Researcher: The target is a DNA-binding helix-turn-helix protein from Mobiluncus: MATTEGVEMLVISLKTGTVHTVLKQHNLAHEGLAAALGITPDRLTRLAQGEAISQDLLARLAAISGMTLDELASVTTVKTAA

The starting antibody Fv is: VH: EVQLLESGGGLVQPGGSLRLSCAASGFTFSKYYMSWVRQAPGKGLEWVSAILRSGSFIYYADSVKGRFTISRDNSKNTLYLQMNSLRAEDTAVYYCARAPDPDSMFPGLWGRGTLVTVSS VL: QSVLTQPPSVSAAPGQKVTISCSGSSSNLGFPIISWYQQLPGTAPKLLIYDDSKRPSGIPDRFSGSKSGTSATLGITGLQTGDEADYYCGTVDPRLVLGVFGGGTKLTVL

Structure prediction before any mutation:
Amino acid sequence: MATTEGVEMLVISLKTGTVHTVLKQHNLAHEGLAAALGITPDRLTRLAQGEAISQDLLARLAAISGMTLDELASVTTVKTAA
Amino acid sequence: EVQLLESGGGLVQPGGSLRLSCAASGFTFSKYYMSWVRQAPGKGLEWVSAILRSGSFIYYADSVKGRFTISRDNSKNTLYLQMNSLRAEDTAVYYCARAPDPDSMFPGLWGRGTLVTVSS
Amino acid sequence: QSVLTQPPSVSAAPGQKVTISCSGSSSNLGFPIISWYQQLPGTAPKLLIYDDSKRPSGIPDRFSGSKSGTSATLGITGLQTGDEADYYCGTVDPRLVLGVFGGGTKLTVL
Repeated sequence: MATTEGVEMLVISLKTGTVHTVLKQHNLAHEGLAAALGITPDRLTRLAQGEAISQDLLARLAAISGMTLDELASVTTVKTAA
Repeated sequence: EVQLLESGGGLVQPGGSLRLSCAASGFTFSKYYMSWVRQAPGKGLEWVSAILRSGSFIYYADSVKGRFTISRDNSKNTLYLQMNSLRAEDTAVYYCARAPDPDSMFPGLWGRGTLVTVSS
Repeated sequence: QSVLTQPPSVSAAPGQKVTISCSGSSSNLGFPIISWYQQLPGTAPKLLIYDDSKRPSGIPDRFSGSKSGTSATLGITGLQTGDEADYYCGTVDPRLVLGVFGGGTKLTVL
């Protein structure tokens, strides 16, 4: 049995459709939610596509949406080369 | 050394046009969000417009919508503001500004400014 | 008229601490994310604080930013005569997607 080597890292990313849900919830443009989070519209797009989200931004998004962390995001494992 | 250098200001009559340029150096221009901010003599700051890295605008102040166009040429490291149908109230120093980092859109690094005077 | 309200002026003696407020309305999105700028006489503005409390490289730690429910505050300790300037807060309104600045505060060092 062969084993795969690598460094596993835990990341938090938004669930699919989360950004869309928050936009509809508040009747906001994409740029408006980015402004409320203090980030660029391009970064918000990347977060919606699964880029790792920081604890600070996740907390801001939870406060804005009233959604729980489990509703907003999931923990995933990624492997990196050692 | 990181630099932003505005040019293209001057005296123009109401209804006229000017094109401002902002030459950037010392950083990877294409990675940063850019904006124009103006300041009328003796007055405060007004954020005029901002532009994505891709060249699409983010917003225009209501006072300039339909008259001003922001653009950028990433191959020339240059930000532009085309100003049409100029009015006396557009008289101001116009500053080019770069975000402090690639994930911010706030004005961070500012140029020296270029004066636009709209007068009969 | 600005969405963000600042006192027109503040003053303090060298070595003292001064604070400058930036207030506005909250919404169901909370009070907006704030940046602070210094404009020395005859010069371009300079970023002091962004993302409410982040200090760019080269800004001394005697400048600080904080935020509470309906307002943000710029703090300056160890006040120097060279700090005499106009100070602006700024944000992007999430609903209108417009950049706004406060009206500015003149700091006089007496």

Modeller: All the structures and binding outcomes here are computed; none is measured.

Researcher: Numbering sequentially along the heavy chain (HC) and light chain (LC), the first step has Y to E at position 33 and I to T at position 58 of HC, plus I to V at position 33 of LC. What happens?

Modeller: Computed binding goes down sharply. In the starting design, our template, HC Y33 rests against target T40, LC I33 lies against target G38 and R60, and HC I58 makes no lasting contact. The variant cannot be placed reliably, so the responsible replacement is unclear.

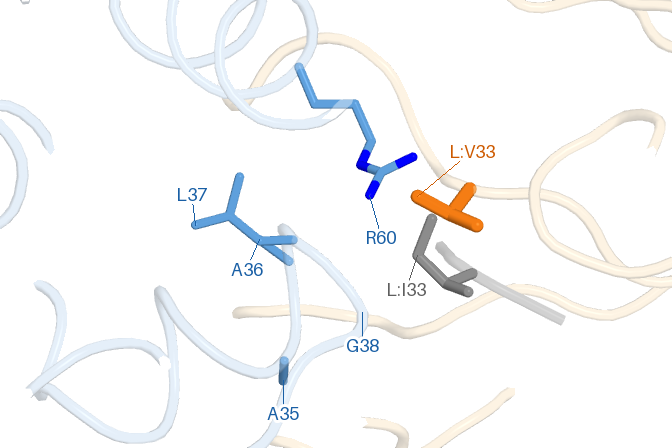
LC I to V at position 33 near target G38 and R60, with old side chains gray, new ones orange and target residues blue. Each close-up shows one of several predicted models, with close polar atoms joined by dashes; the text goes by what most predictions agree on, which may be fewer bonds.

Researcher: What about R to S at position 53 and P to R at position 100 of HC, with F to L at position 31 and V to I at position 92 of LC?

Modeller: Computed binding goes up, and this becomes the template. HC R53 forms a salt bridge with target D42 but sits near the like-charged target R46. S53 gives up the bridge and may relieve that repulsion. LC I92 keeps the contact with target A35, while the other two positions make no stable contact before or after. Elsewhere, HC F57 gains contact with target E31, and LC D51 trades its salt bridge with target R60 for a backbone hydrogen bond. No single replacement can take the credit.

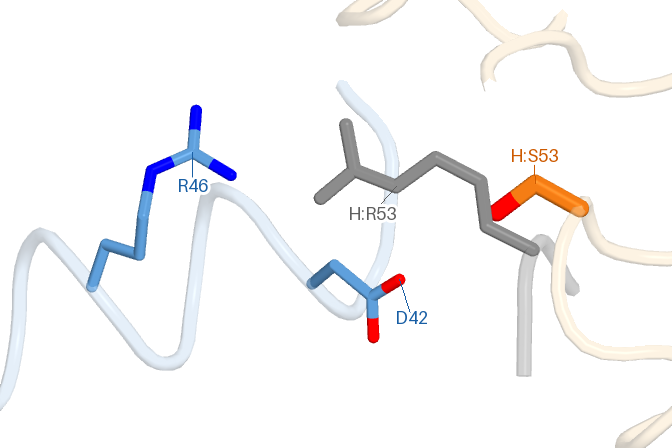
HC R to S at position 53, beside target D42 and R46.

Researcher: And S to T at position 104 and M to R at position 105 of HC, with P to I at position 94 of LC?

Modeller: Computed binding goes down a long way. In the template, HC S104 grazes target G38 and T40, HC M105 nestles against target A35, I39 and T40, and LC P94 meets target A36. With no dependable structure for the variant, the cause stays open.

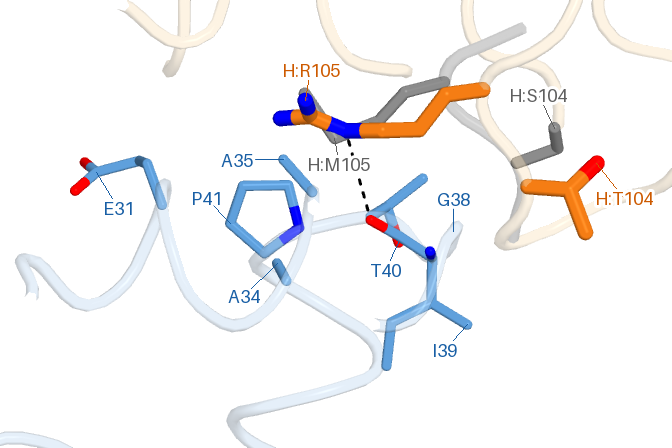
HC S to T at position 104 and M to R at position 105, near target A35, G38, I39 and T40.

Researcher: Take D to T at position 103 and S to T at position 104 of HC, with P to A at position 94 and R to Y at position 95 of LC.

Modeller: Computed binding goes down. HC T103 keeps a backbone hydrogen bond with target T40 but loses D103's salt bridges to target R43 and R46, a plausible cost. HC T104 gains a hydrogen bond to the target G38 backbone. LC A94 touches target G32 instead of A36, and LC Y95 keeps R95's contacts with target H26 and L28 but not N27.

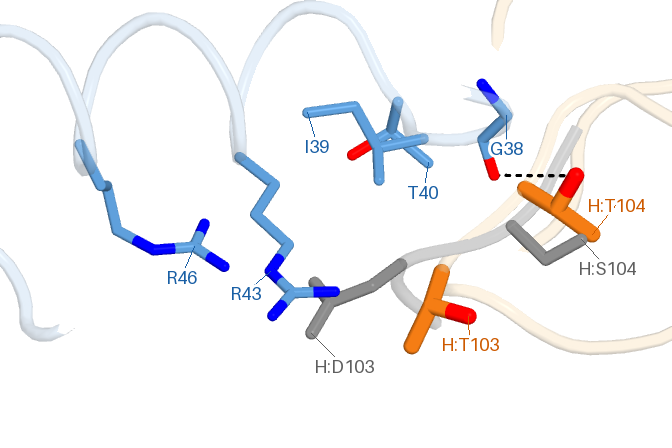
HC D to T at position 103 and S to T at position 104, near target G38, T40, R43 and R46.

Researcher: What does P to M at position 32 of LC do?

Modeller: It makes computed binding go up, so it joins the template. Neither residue holds a contact with the target. Nearby, LC I33 shifts from target G38 toward A36, and LC L29 leaves target H26 and L28. Removing proline may let the loop settle differently, but the contacts don't explain the gain.

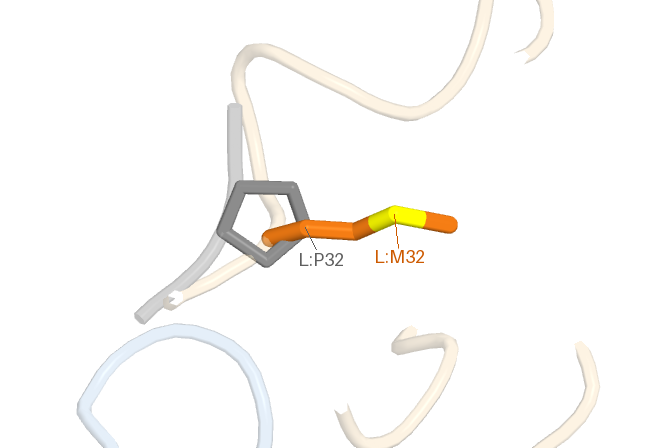
LC P to M at position 32, with no target residue close enough to draw.

Researcher: Now LC takes I to L at position 33, D to S at position 51, I to L at position 92 and R to K at position 95.

Modeller: Computed binding goes down steeply. In the template, LC I33 covers target A36, L37 and R60, LC I92 meets target A35, and LC R95 hydrogen-bonds to the target H26 backbone. LC D51 has no firm contact. The variant has no trustworthy placement; several modest changes of shape may add up.

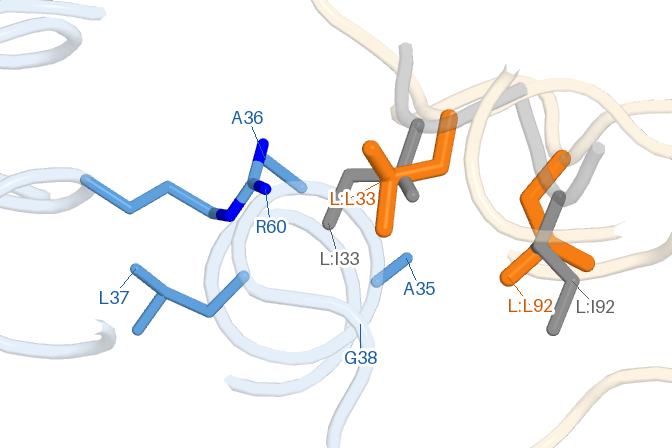
LC I to L at positions 33 and 92, near target A35, A36, L37 and R60.

Researcher: How does Y to F at position 33 of HC fare?

Modeller: Computed binding holds about level, and the template stays. HC Y33 has no consistent contact in this template, while F33 leans on target T40. The hydroxyl appears dispensable.

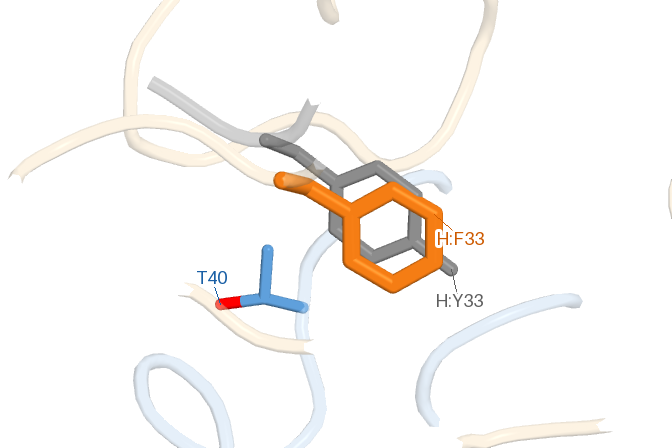
HC Y to F at position 33, beside target T40.

Researcher: And M to E at position 105 of HC, with I to V at position 33 and R to K at position 95 of LC?

Modeller: Down goes computed binding, by a large margin. HC M105 fits against target A34, A35, I39 and T40, whereas E105 only brushes I39, T40 and P41. LC V33 and K95 keep their predecessors' contacts. A carboxylate may suit this mostly nonpolar patch poorly, though it isn't tested alone.

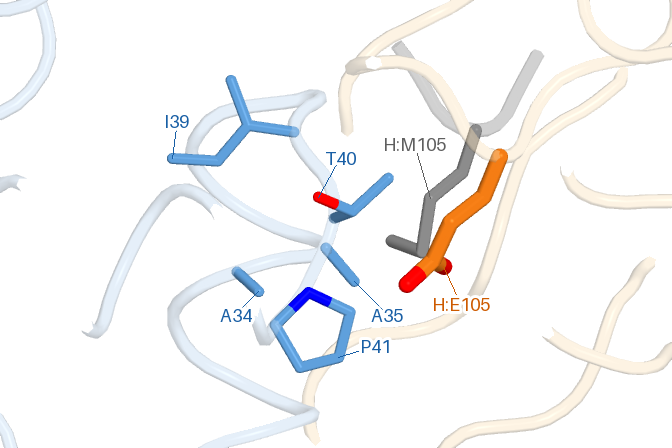
HC M to E at position 105, near target A34, A35, I39, T40 and P41.

Researcher: What about V to N at position 97 of LC?

Modeller: Computed binding goes down. LC V97 sits against target E31, which N97 hardly reaches. Glutamate has nonpolar carbons below its charged tip, and valine probably covers them better than a polar amide does.

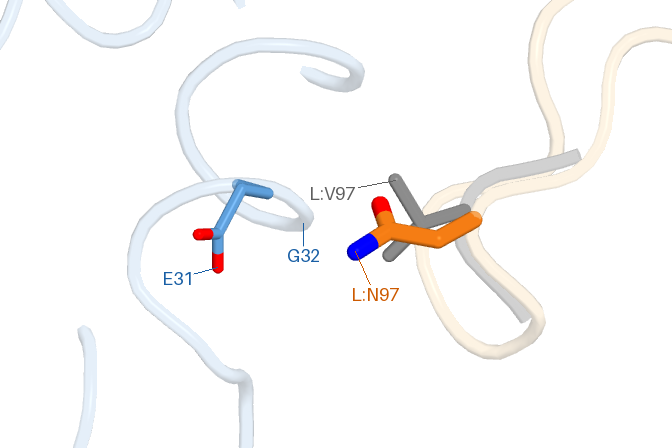
LC V to N at position 97, beside target E31 and G32.

Researcher: Consider L to Y at position 52 and M to F at position 105 of HC, with I to F at position 33 and R to Y at position 95 of LC.

Modeller: Computed binding goes down heavily. All four original residues touch the target, including HC L52 at target T40 and D42. Rigid rings may be hard to fit at so many contacts together, but the variant's position is too uncertain to tell.

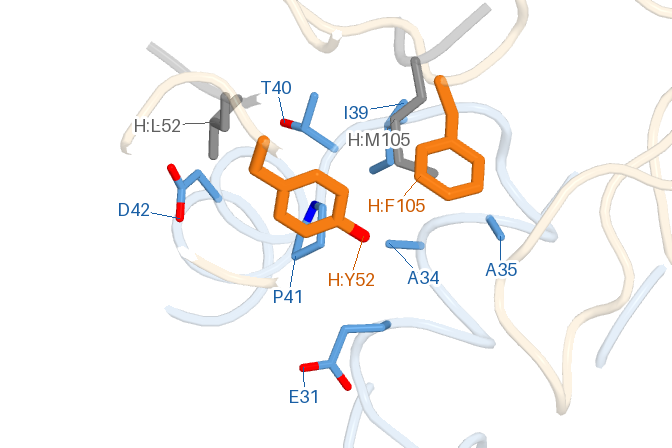
HC L to Y at position 52 and M to F at position 105, near target A35, I39, T40 and D42.

Researcher: Suppose HC takes L to S at position 52, S to T at position 104 and M to R at position 105.

Modeller: Computed binding goes up, giving a new template. HC S52 loses L52's contacts, and HC R105 only skims target T40. In exchange, HC T104 hydrogen-bonds to the target G38 backbone, HC Y59 to target E31, and LC R95 to the target N27 backbone. These bonds may outweigh the lost packing. HC T104 and R105 also appear in the third step, so that pair is not always harmful.

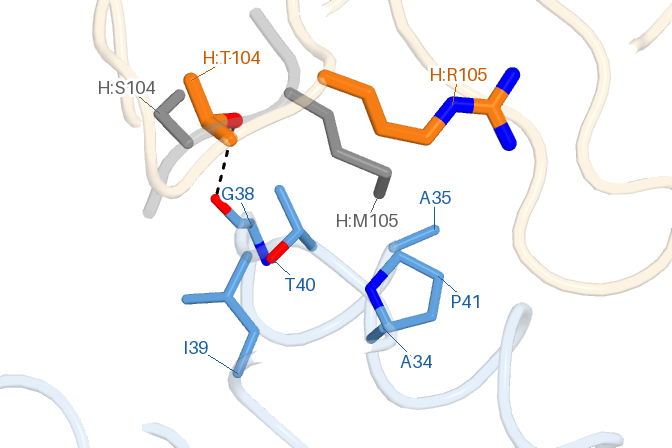
HC S to T at position 104 and M to R at position 105, near target G38, I39 and T40.

Researcher: Then what of P to I at position 94 of LC, by itself?

Modeller: Computed binding goes down sharply. LC P94 touches target G32 and A36. I94 adds target L28 and A35, but HC F106 loses target G38. The bulkier residue may crowd the helix, or the loop may need proline's rigidity. This could also explain the third step's drop.

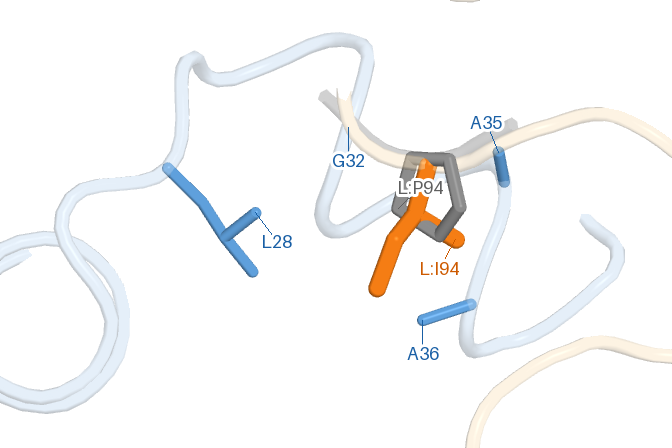
LC P to I at position 94, near target L28, G32, A35 and A36.

Researcher: And K to N at position 54 of LC?

Modeller: With that, computed binding goes down. LC K54 forms a salt bridge with target D56. The shorter, neutral N54 holds no contact, so the lost charge pair is the likely reason.

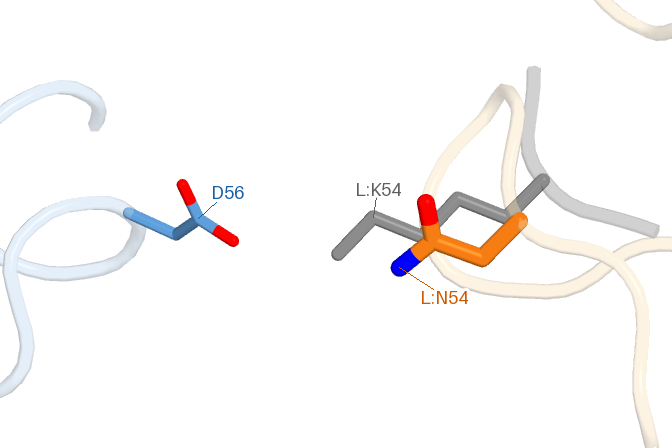
LC K to N at position 54, beside target D56.

Researcher: What follows from Y to S at position 33 and D to L at position 103 of HC, with K to A at position 54 of LC?

Modeller: Computed binding goes far down, and no reliable complex emerges. The replacements remove the ring against target T40 and the charges paired with target R43, R46 and D56. Any of these losses could contribute.

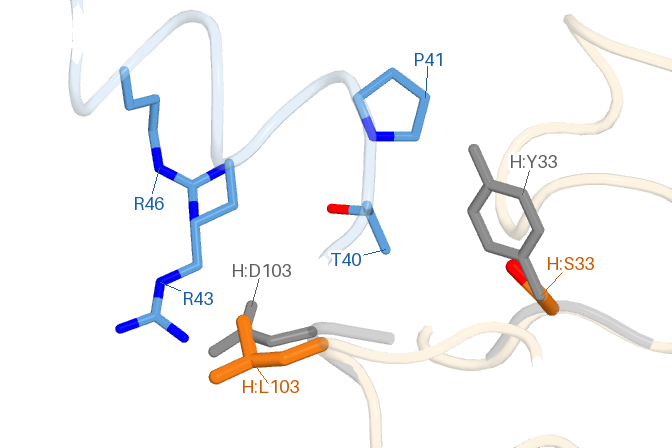
HC Y to S at position 33 and D to L at position 103, laid onto the template's pose near target T40, R43 and R46.

Researcher: And D to L at position 103 of HC alone?

Modeller: Computed binding again goes down steeply, with no credible placement. HC D103 pairs with both target R43 and R46, which leucine cannot do. Together with the threonine variant, this suggests the negative charge matters.

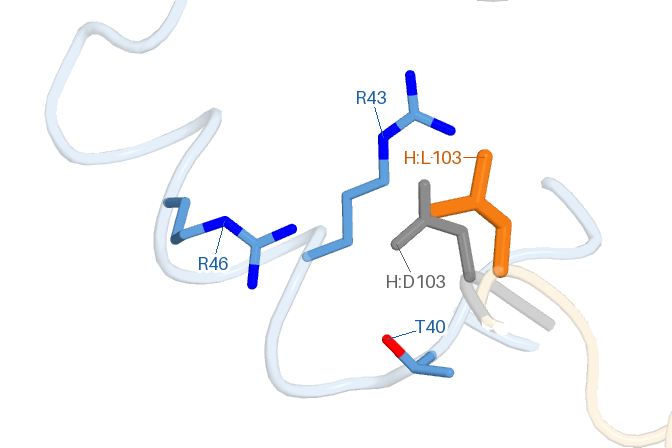
HC D to L at position 103, laid onto the template's pose near target T40, R43 and R46.

Researcher: How about Y to V at position 33 of HC?

Modeller: Computed binding goes down. HC Y33 lies against target T40, while V33 scarcely touches it. Since phenylalanine is tolerated, the ring's reach is probably what counts.

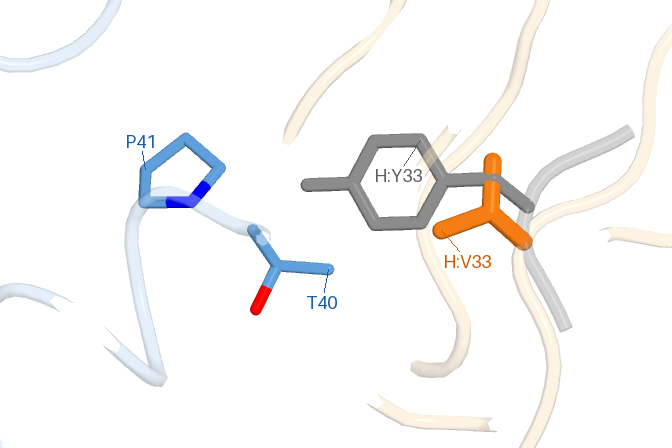
HC Y to V at position 33, near target T40 and P41.

Researcher: What about T to I at position 104 and F to Y at position 106 of HC, with V to A at position 97 of LC?

Modeller: Computed binding goes down substantially. HC I104 lacks the hydroxyl that bonds to the target G38 backbone. HC Y106 only grazes G38, where F106 sits snugly, and LC A97 nearly loses target E31. HC R105 gains contact with target T40 and P41, apparently too little to compensate.

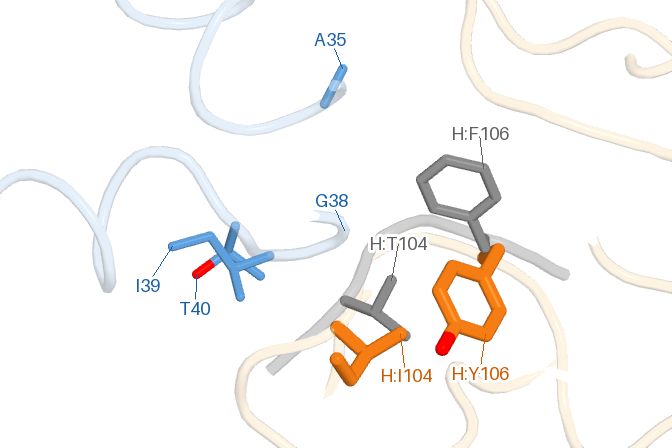
HC T to I at position 104 and F to Y at position 106, near target G38, I39 and T40.

Researcher: Which design is best overall?

Modeller: The template from the eleventh step, which also carries the replacements of the second and fifth. Its computed binding is far above the start's, with moderate confidence in the interface. Its sequence is: VH: EVQLLESGGGLVQPGGSLRLSCAASGFTFSKYYMSWVRQAPGKGLEWVSAISSSGSFIYYADSVKGRFTISRDNSKNTLYLQMNSLRAEDTAVYYCARARDPDTRFPGLWGRGTLVTVSS VL: QSVLTQPPSVSAAPGQKVTISCSGSSSNLGLMIISWYQQLPGTAPKLLIYDDSKRPSGIPDRFSGSKSGTSATLGITGLQTGDEADYYCGTIDPRLVLGVFGGGTKLTVL

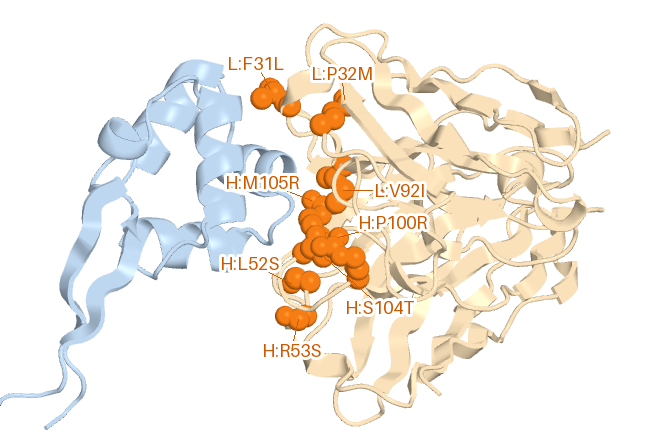
The final complex, target pale blue and binder pale orange, with side chains that differ from the start as orange spheres.

Researcher: So what does this target want from a binder?

Modeller: The predictions favor an acid at HC 103 facing target R43 and R46, and a positive charge at LC 54 facing target D56. They favor an aromatic ring at HC 33 against target T40, proline at LC 94 against target G32 and A36, and valine at LC 97 against target E31.

Less certainly, since these are never changed alone, they favor threonine at HC 104 and phenylalanine at HC 106 by target G38, isoleucines at LC 33 and 92 against the target's A35 to L37 stretch, and arginine at LC 95 for the target H26 and N27 backbone.

They argue against removing either charge pair, shrinking HC 33, putting a polar amide at LC 97, or enlarging LC 94, even when the bigger residue touches more of the target.